Nanobody substitutions at the surface of a DUF6894 protein

The surface this nanobody covers combines a helix face, the neighbouring strand and a long loop, with acidic side chains scattered around a hydrophobic patch. It belongs to a DUF6894 domain-containing protein from Hyphomicrobiales, and the sequence used may be just one domain of it. All structures here, and all verdicts on whether a change helps, hurts or preserves binding, are computed rather than measured.

Target sequence: MPRYFVDTDDGTTSVVDREGFEFADPGAARNAAIRALRDMAADSLPDGTSRTFRVAVRANARTLLYSATLIFEGHWEKGLPGAGN

Starting nanobody (VHH): QVQLQESGGGLVQAGGSLRLSCAASGNISGLYIMGWYRQAPGKEREFVAAILTGDYTSYADSVKGRFTISRDNAKNTVYLQMNSLKPEDTAVYYCASGSYEYWGQGTQVTVSS

Here is the predicted structure of the unmutated complex.
Amino acid sequence: MPRYFVDTDDGTTSVVDREGFEFADPGAARNAAIRALRDMAADSLPDGTSRTFRVAVRANARTLLYSATLIFEGHWEKGLPGAGN
Amino acid sequence: QVQLQESGGGLVQAGGSLRLSCAASGNISGLYIMGWYRQAPGKEREFVAAILTGDYTSYADSVKGRFTISRDNAKNTVYLQMNSLKPEDTAVYYCASGSYEYWGQGTQVTVSS
């Protein structure tokens, strides 16, 4: 199976994948990256803080095949954070 | 700052099994890729296994089918189940983040023939 590299950024920490993972094709690698994007959001979004999550799929150190960004923006509308539980 | 602590190493006979644990503490944000590496005396550190988000795993050819990496996110712990151990698996085993920024102290695994 071909090897692809899945980089992640959860808004505070970026990780460059140096080992890679085997996938049947680039679409399978994309699906795994999207799954990682969802999991990063699940870890972070319960705190309500605005954040940007990013993933990238590379074929090698220099060839970017796919990237995705998930942006969450949240804010209190009429009051202080935490006051309206 | 992340701290990684390995445990579960020891002496085992060939054909036996061990389970290594790597507990992560501190600010664990961004540890979505974790891995195991090993270093035998006089040799370079080599890749063993990596895990992405719990579903996607990668293994060195020498351990495929014998070793299993897994992750318990509620405990911030990564595991390496090592089955069918061989003398060639003797090494200090390290867990590390995918960025290589954080490493554990290592745990000795010794497989006797």

Numbering runs sequentially along each chain, not by an antibody scheme. In the starting model, the binder's CDR1 reaches target Asp10 and the helix near Met40. CDR2 covers target Val6, Phe21, Phe23 and the helix alanines Ala32 and Ala36. CDR3 and several framework residues meet the target loop at Arg18, Glu19 and Glu22. Every substitution is made in the binder, and each design is built on the running best and compared with it, beginning with the starting nanobody.

After Tyr100→Asn in CDR3, predicted binding remains comparable. The tyrosine lies against target Arg18 and hydrogen bonds to Glu19, whereas the shorter asparagine only grazes Arg18. Giving up the ring and its hydrogen bond costs little, which suggests that neither is essential. The starting nanobody stays the running best.

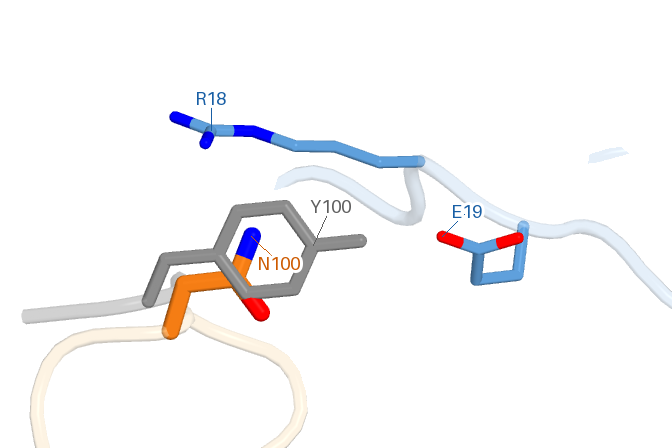
Tyr100→Asn beside target Arg18 and Glu19, with the old side chain gray, the new one orange and target residues blue. Dashes in these pictures mark polar contacts in a single prediction; the discussion ignores those that don't recur across predictions.

Ser29→Glu in CDR1 with Thr53→Tyr in CDR2 is expected to make a poorer binder than the running best. Ser29 hydrogen bonds to target Asp10, and Thr53 rests on the target helix at Ala36 and Asp39. The variant cannot be placed reliably, so its contacts are unknown. A carboxylate next to Asp10 could well be repelled, but this design does not separate the two substitutions.

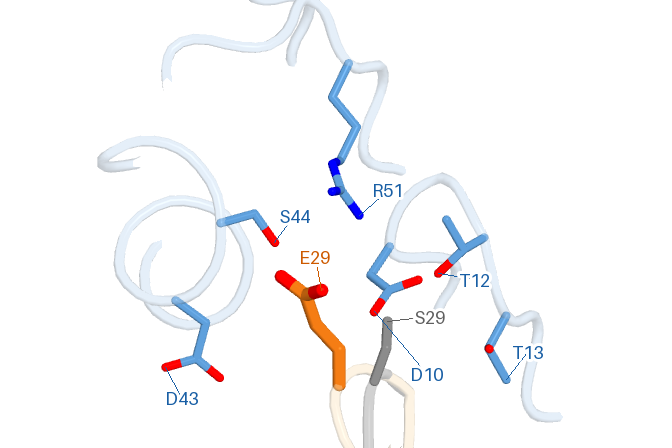
Ser29→Glu, overlaid on the earlier pose, near target Asp10, Thr12, Thr13 and Asp43.

The design with Tyr32→Phe in CDR1 and Tyr100→Lys comes out at parity in predicted affinity. Tyr32 touches target Asp10, Met40 and Asp43, hydrogen bonding to the last. Phenylalanine has no hydroxyl for that bond and sits against Asp39, Met40 and Asp43. Lys100 trades the tyrosine's contacts for a salt bridge to target Glu19. Elsewhere, binder Gly30 loses its backbone hydrogen bond to target Asp10, and binder Ile33 leaves target Asp17. Gains and losses may cancel, and neither substitution is kept.

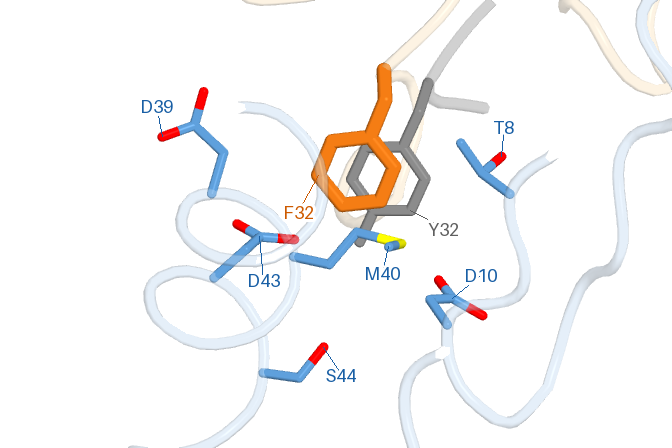
Tyr32→Phe among target Asp10, Asp39, Met40 and Asp43.

Next is Tyr32→Phe with Tyr56→Phe, and predicted affinity worsens. Tyr56, in CDR2, lies against target Phe23, Ala32 and Arg35. Both rings survive here, but both hydroxyls go, including the one bonded to target Asp43, and no dependable complex emerges. Since Phe32 is tolerated alongside Lys100, either the change at 56 hurts or the lysine compensates for a cost at 32.

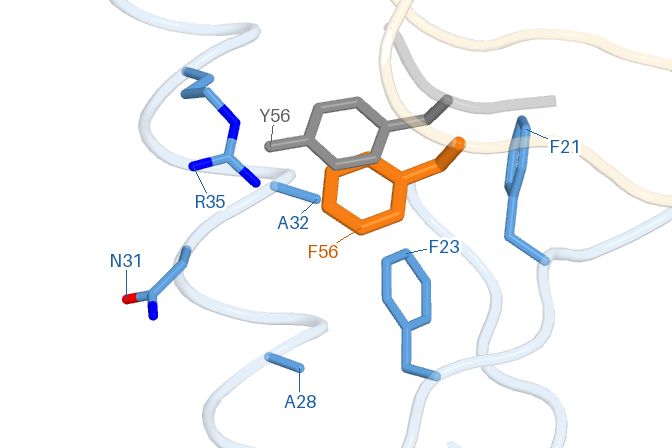
Tyr56→Phe beside target Phe21, Phe23, Ala32 and Arg35.

Modelled binding deteriorates after Gly30→Trp in CDR1 and Ser58→Tyr in CDR2. Gly30 bonds to target Asp10 through its backbone. Ser58 touches target Phe21 and hydrogen bonds to Arg3 and the backbone of Gly20. The variant's position is uncertain, but a reasonable guess is that large rings crowd places where small residues let the chains approach closely.

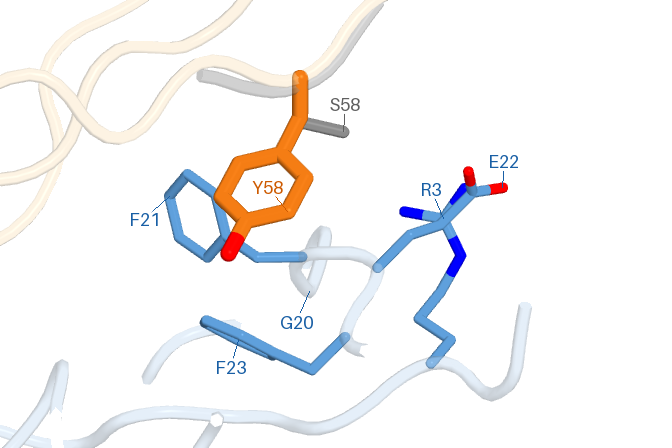
Ser58→Tyr, overlaid on the earlier pose, near target Arg3, Gly20, Phe21 and Glu22.

With Thr53→His and Ser58→Phe, the nanobody is predicted to be a poorer binder than the running best. Histidine puts a ring where threonine meets target Ala36 and Asp39, and phenylalanine cannot reproduce the serine's hydrogen bonds to target Arg3 and Gly20. There is no trustworthy geometry to inspect. An aromatic residue at 58 is again a suspect, though again it has company.

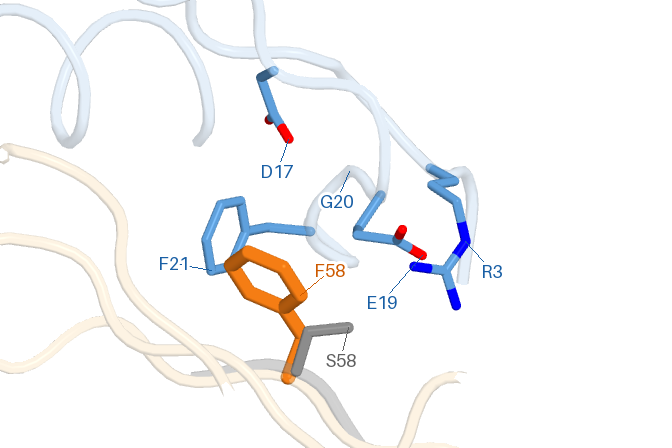
Ser58→Phe, overlaid on the earlier pose, near target Arg3, Glu19, Gly20 and Phe21.

Combining Ser29→Tyr and Gly30→Tyr gives a predicted loss of affinity. Both original residues hydrogen bond to target Asp10, one by its side chain and one by its backbone. The variant finds no well-defined placement, perhaps because adjacent tyrosines are too bulky for this close approach of CDR1.

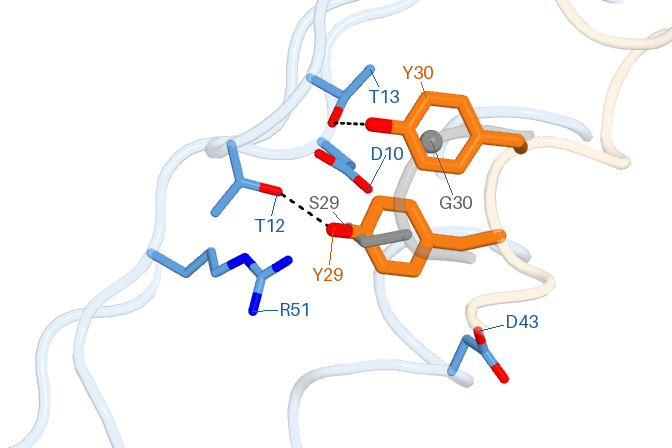
Ser29→Tyr and Gly30→Tyr near target Asp10, Thr12 and Thr13.

Take Gly30→Ser alone, and affinity is expected to worsen. The model cannot settle on a binding mode, even though serine is small and could in principle keep the backbone bond to target Asp10. Glycine adopts backbone angles that other residues find costly, so the loop may need that freedom, or there may be no room for a side chain. Either could also contribute to the results with tryptophan and tyrosine here.

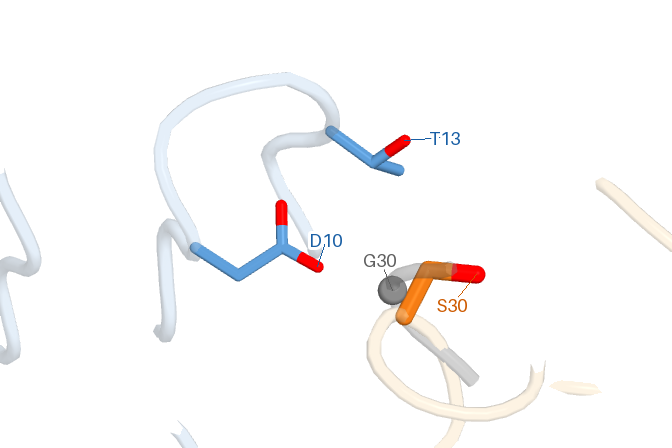
Gly30→Ser beside target Asp10 and Thr13.

Computed binding stays comparable after Ile33→Phe in CDR1. Isoleucine contacts target Val15 and Asp17, and phenylalanine keeps both while reaching Phe21. However, target Asp10 loses its bond to the binder's Gly30 backbone and its contact with binder Tyr32. The extra packing seems to be paid for elsewhere in the loop, and the substitution is not carried forward.

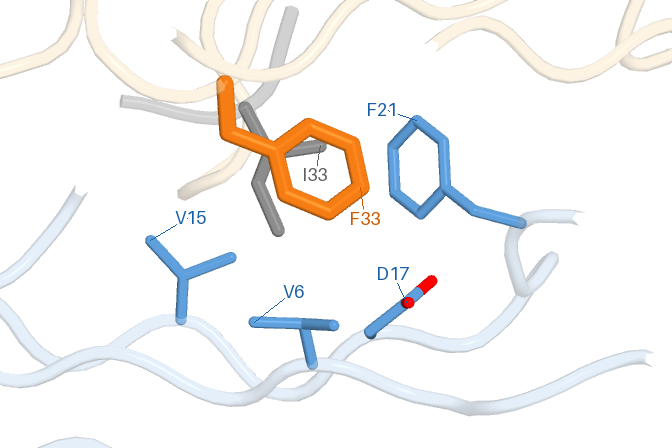
Ile33→Phe among target Val6, Val15, Asp17 and Phe21.

Tyr56→Ile together with Tyr100→Ile is predicted to give a poorer binder than the running best. This removes the ring lying on target Phe23, Ala32 and Arg35, along with the ring that meets Arg18 and Glu19. The new contacts cannot be read with confidence. Because asparagine shows that position 100 can do without a ring, the loss of a flat surface at 56 is a plausible cause, although a branched hydrophobic residue may also suit the charged surroundings of 100 badly.

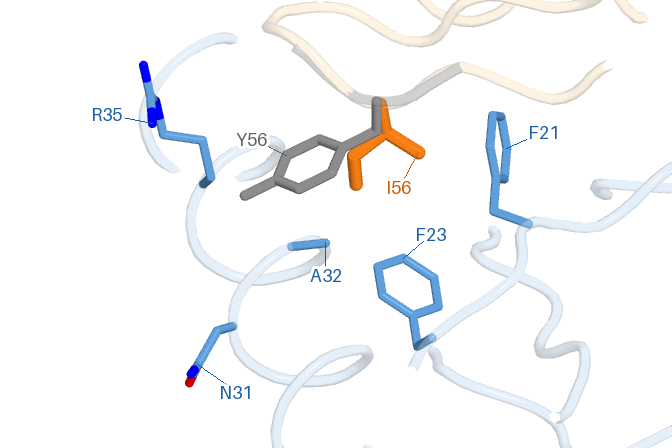
Tyr56→Ile, overlaid on the earlier pose, near target Phe21, Phe23, Ala32 and Arg35.

For Tyr32→Leu with Ser58→Lys, the prediction is an affinity loss. Leucine offers target Met40 and Asp43 less surface than tyrosine does, and no hydroxyl. Lysine brings a long, positive side chain to where serine bonds to target Arg3, itself positive. Either could be responsible, and the modelled complex is too uncertain to say which.

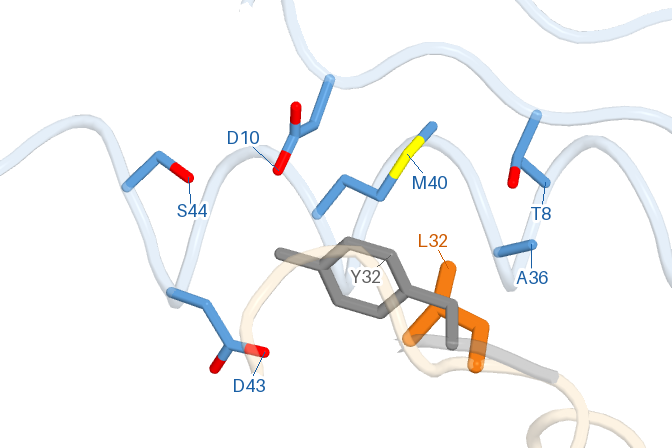
Tyr32→Leu among target Thr8, Asp10, Met40 and Asp43.

The next design carries only Tyr100→Trp, and its predicted affinity falls. Tryptophan often stacks well on arginine, but replacing the tyrosine beside target Arg18 and Glu19 leaves the binder without a convincing placement. Given that the small asparagine is tolerated, the indole may simply be too large. The starting nanobody is still the running best.

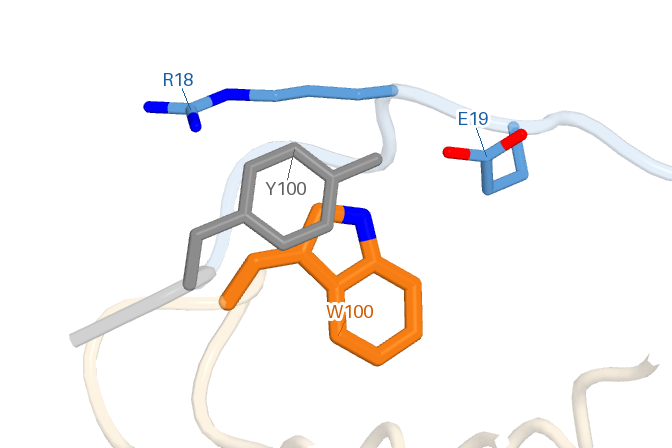
Tyr100→Trp, overlaid on the earlier pose, beside target Arg18 and Glu19.

After Tyr32→Trp in CDR1 and Ser99→Asp in CDR3, predicted binding improves greatly. Tryptophan keeps the contacts with target Asp10, Met40 and Asp43, extends to Thr8, and hydrogen bonds to Asp10 instead of Asp43. An indole seems well suited to spanning strand and helix while offering its NH to a carboxylate. Asp99 rests against target Val15, where serine only brushes Val15 and Arg18.

The effects spread further: binder Ser29 gains a hydrogen bond to target Thr13, and binder Leu52 reaches target Ala32 and Ala36, while binder Ser58 loses its bonds to target Arg3 and Gly20. The credit belongs to the pair of substitutions, and both go into the new running best.

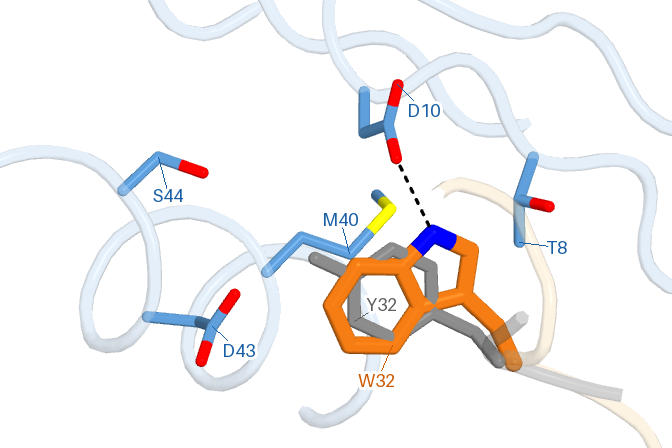
Tyr32→Trp among target Thr8, Asp10, Met40 and Asp43.

Tyr100→Gln is expected to make a better binder than this running best. Glutamine stays against target Arg18 but drops the hydrogen bond to Glu19, and binder Asp61 moves close to the like-charged target Glu22. These contacts do not explain the gain, though a slimmer polar side chain may be easier to accommodate here. Gln100 is carried forward with Trp32 and Asp99.

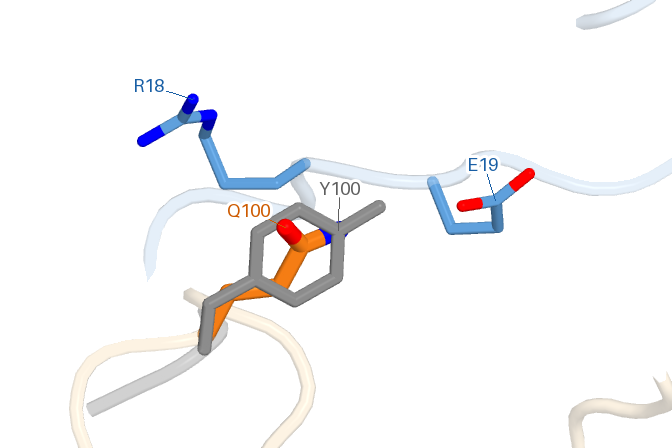
Tyr100→Gln beside target Arg18 and Glu19.

Gly98→Asn in CDR3 brings a large predicted loss of affinity. The glycine forms a backbone-to-backbone hydrogen bond with target Arg18, which requires the two main chains to lie close together. With asparagine, no reliable arrangement is found. The added side chain probably obstructs that approach or changes the loop's shape, and Gly98 stays.

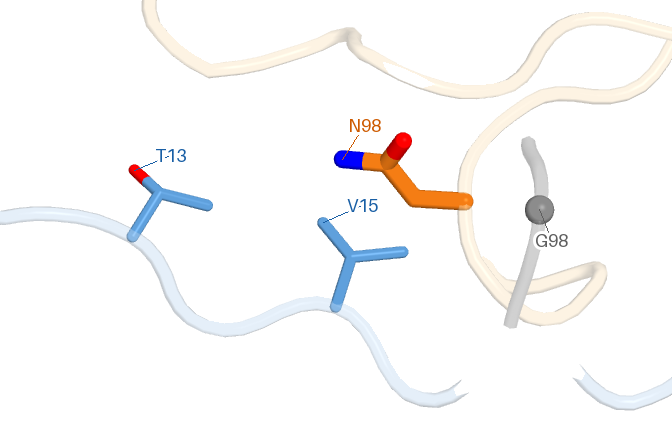
Gly98→Asn near target Thr13 and Val15.

Now take Ser29→Gln with Leu52→Trp: modelled affinity worsens sharply. In the running best, Ser29 hydrogen bonds to target Asp10 and Thr13, and Leu52 in CDR2 fits among target Val6, Phe21, Ala32 and Ala36. Where the variant sits is unresolved. Tryptophan may overfill the hydrophobic patch, glutamine may be too long for the serine's bonds, or both.

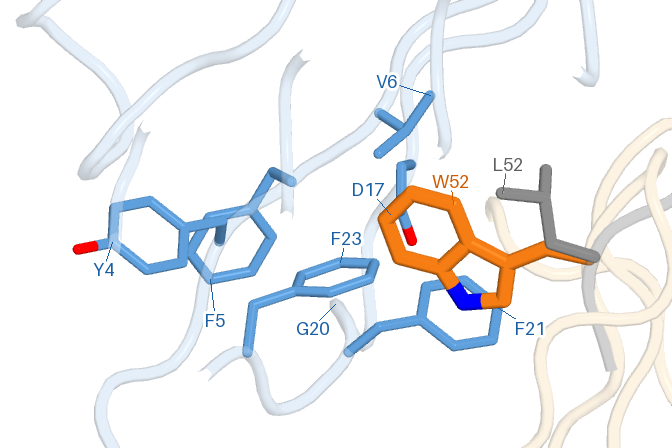
Leu52→Trp, overlaid on the earlier pose, near target Val6, Asp17, Phe21 and Phe23.

Binding is predicted to deteriorate after the reversion Trp32→Tyr combined with Tyr56→Phe. Tyrosine at 32 gives up target Thr8 and moves its hydrogen bond from Asp10 back to Asp43. Binder Ser29 also loses its bond to target Thr13, and binder Leu52 loses target Ala36. Phe56 keeps the contacts with target Phe23, Ala32 and Arg35. The visible losses point toward position 32, though a cost from the missing hydroxyl at 56 cannot be excluded. Neither change is kept.

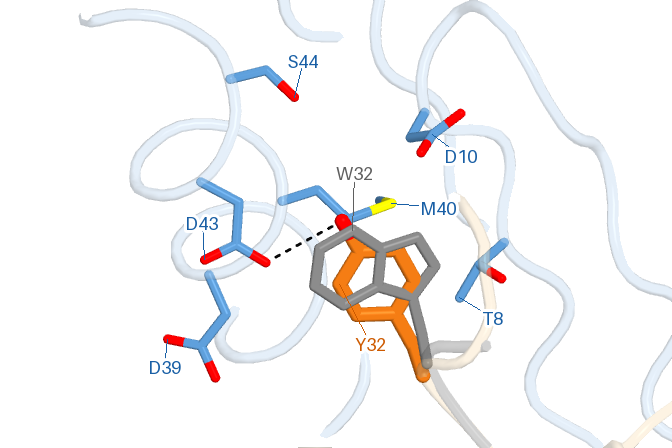
Trp32→Tyr among target Thr8, Asp10, Met40 and Asp43.

Ile33→Phe with the reversion Asp99→Ser is predicted to yield a far poorer binder than the running best. Ile33 at this stage touches target Asp17 and Phe21, and phenylalanine keeps only Phe21. Residue 99 moves from target Val15 to Thr13. The whole binder shifts, so its Ser29 and Gly30 abandon their hydrogen bonds around target Asp10 and meet Asp43 instead, while its Trp32 picks up target Asp39. Phe33 also disturbs the Asp10 contacts in the starting nanobody, but at no net cost, so the large drop may reflect the changed background, the loss of Asp99, or both. The running best stands.

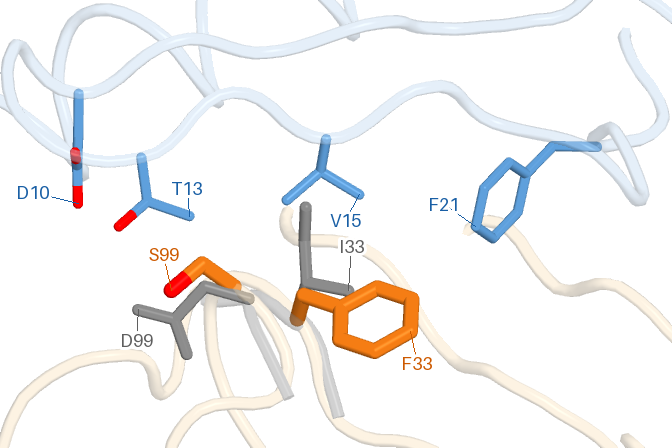
Ile33→Phe and Asp99→Ser, with the old binder overlaid on the new pose, near target Asp10, Thr13, Val15 and Phe21.

The CDR2 pair Ile51→Phe and Thr53→Tyr gives a predicted affinity gain. Position 51 only skims target Phe21, before and after. Thr53 touches target Ala36 and Asp39 and hydrogen bonds to Asp39, whereas the longer tyrosine lies along Asp39 and Asp43 and bonds to Asp43, a helical turn further on. Binder Trp32 loses its contact with that aspartate, and binder Ser58 gains a hydrogen bond to the backbone of target Glu22. Tyr53 makes the more visible change, but Phe51 could help by shaping the loop, and both are kept. The result also suggests that Glu29 is the liability in the earlier design containing Tyr53, although the backgrounds differ.

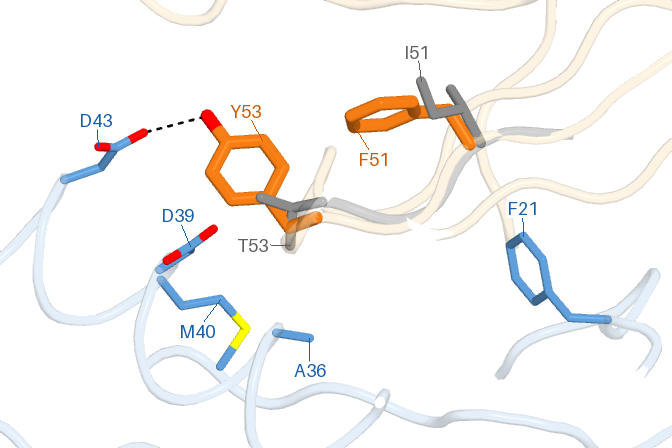
Ile51→Phe and Thr53→Tyr with target Phe21, Ala36, Asp39 and Asp43.

That design is the best overall, carrying Tyr32→Trp, Ile51→Phe, Thr53→Tyr, Ser99→Asp and Tyr100→Gln. It is predicted to bind far better than the starting nanobody, and its interface is modelled with confidence.

Final sequence: QVQLQESGGGLVQAGGSLRLSCAASGNISGLWIMGWYRQAPGKEREFVAAFLYGDYTSYADSVKGRFTISRDNAKNTVYLQMNSLKPEDTAVYYCASGDQEYWGQGTQVTVSS

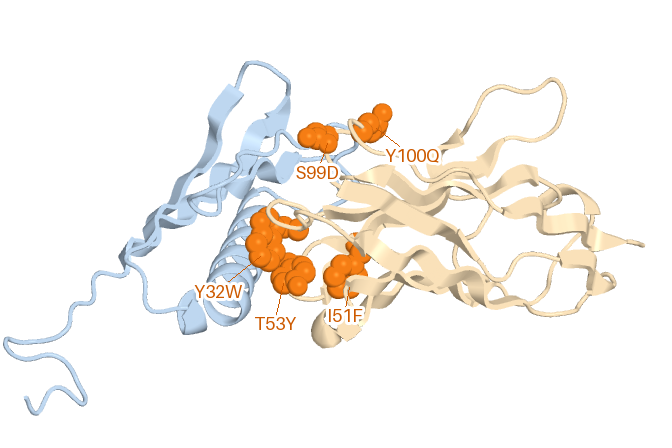
The whole final complex, with the target pale blue, the binder pale orange and the side chains that differ from the start as orange spheres.

For this target, the predictions favor a CDR1 anchored on target Asp10, using a small hydrogen-bonding serine at 29, glycine at 30, and a tryptophan at 32 that also covers target Thr8 and Met40. Over the hydrophobic patch around target Phe21, they favor the binder's medium-sized aliphatic Ile33 and Leu52, flanked by the ring of Tyr56 and a small Ser58. Toward the acidic helix face they favor a long, neutral hydrogen-bond donor, Tyr53, with the caveat that its gain comes together with Phe51.

Along the target loop, the favored binder keeps Gly98 for backbone pairing with target Arg18, followed by Asp99, whose benefit is not separated from that of Trp32, and a modest polar residue such as Gln100. Its framework retains Tyr37 and Phe47 against target Glu19 and Lys64 in a salt bridge with target Glu22, although none of these is varied.

The clearest things to avoid are replacing the binder's glycine at 30 or 98 and putting tryptophan at 100, since single substitutions there lower predicted binding. Paired substitutions argue more tentatively against larger or acidic residues at 29, bulky ones at 33, 52 or 58, and giving up the tyrosine at 56. Added bulk appears most useful at binder positions 32 and 53, facing the helix, while the positions that approach the target's backbone are best kept small.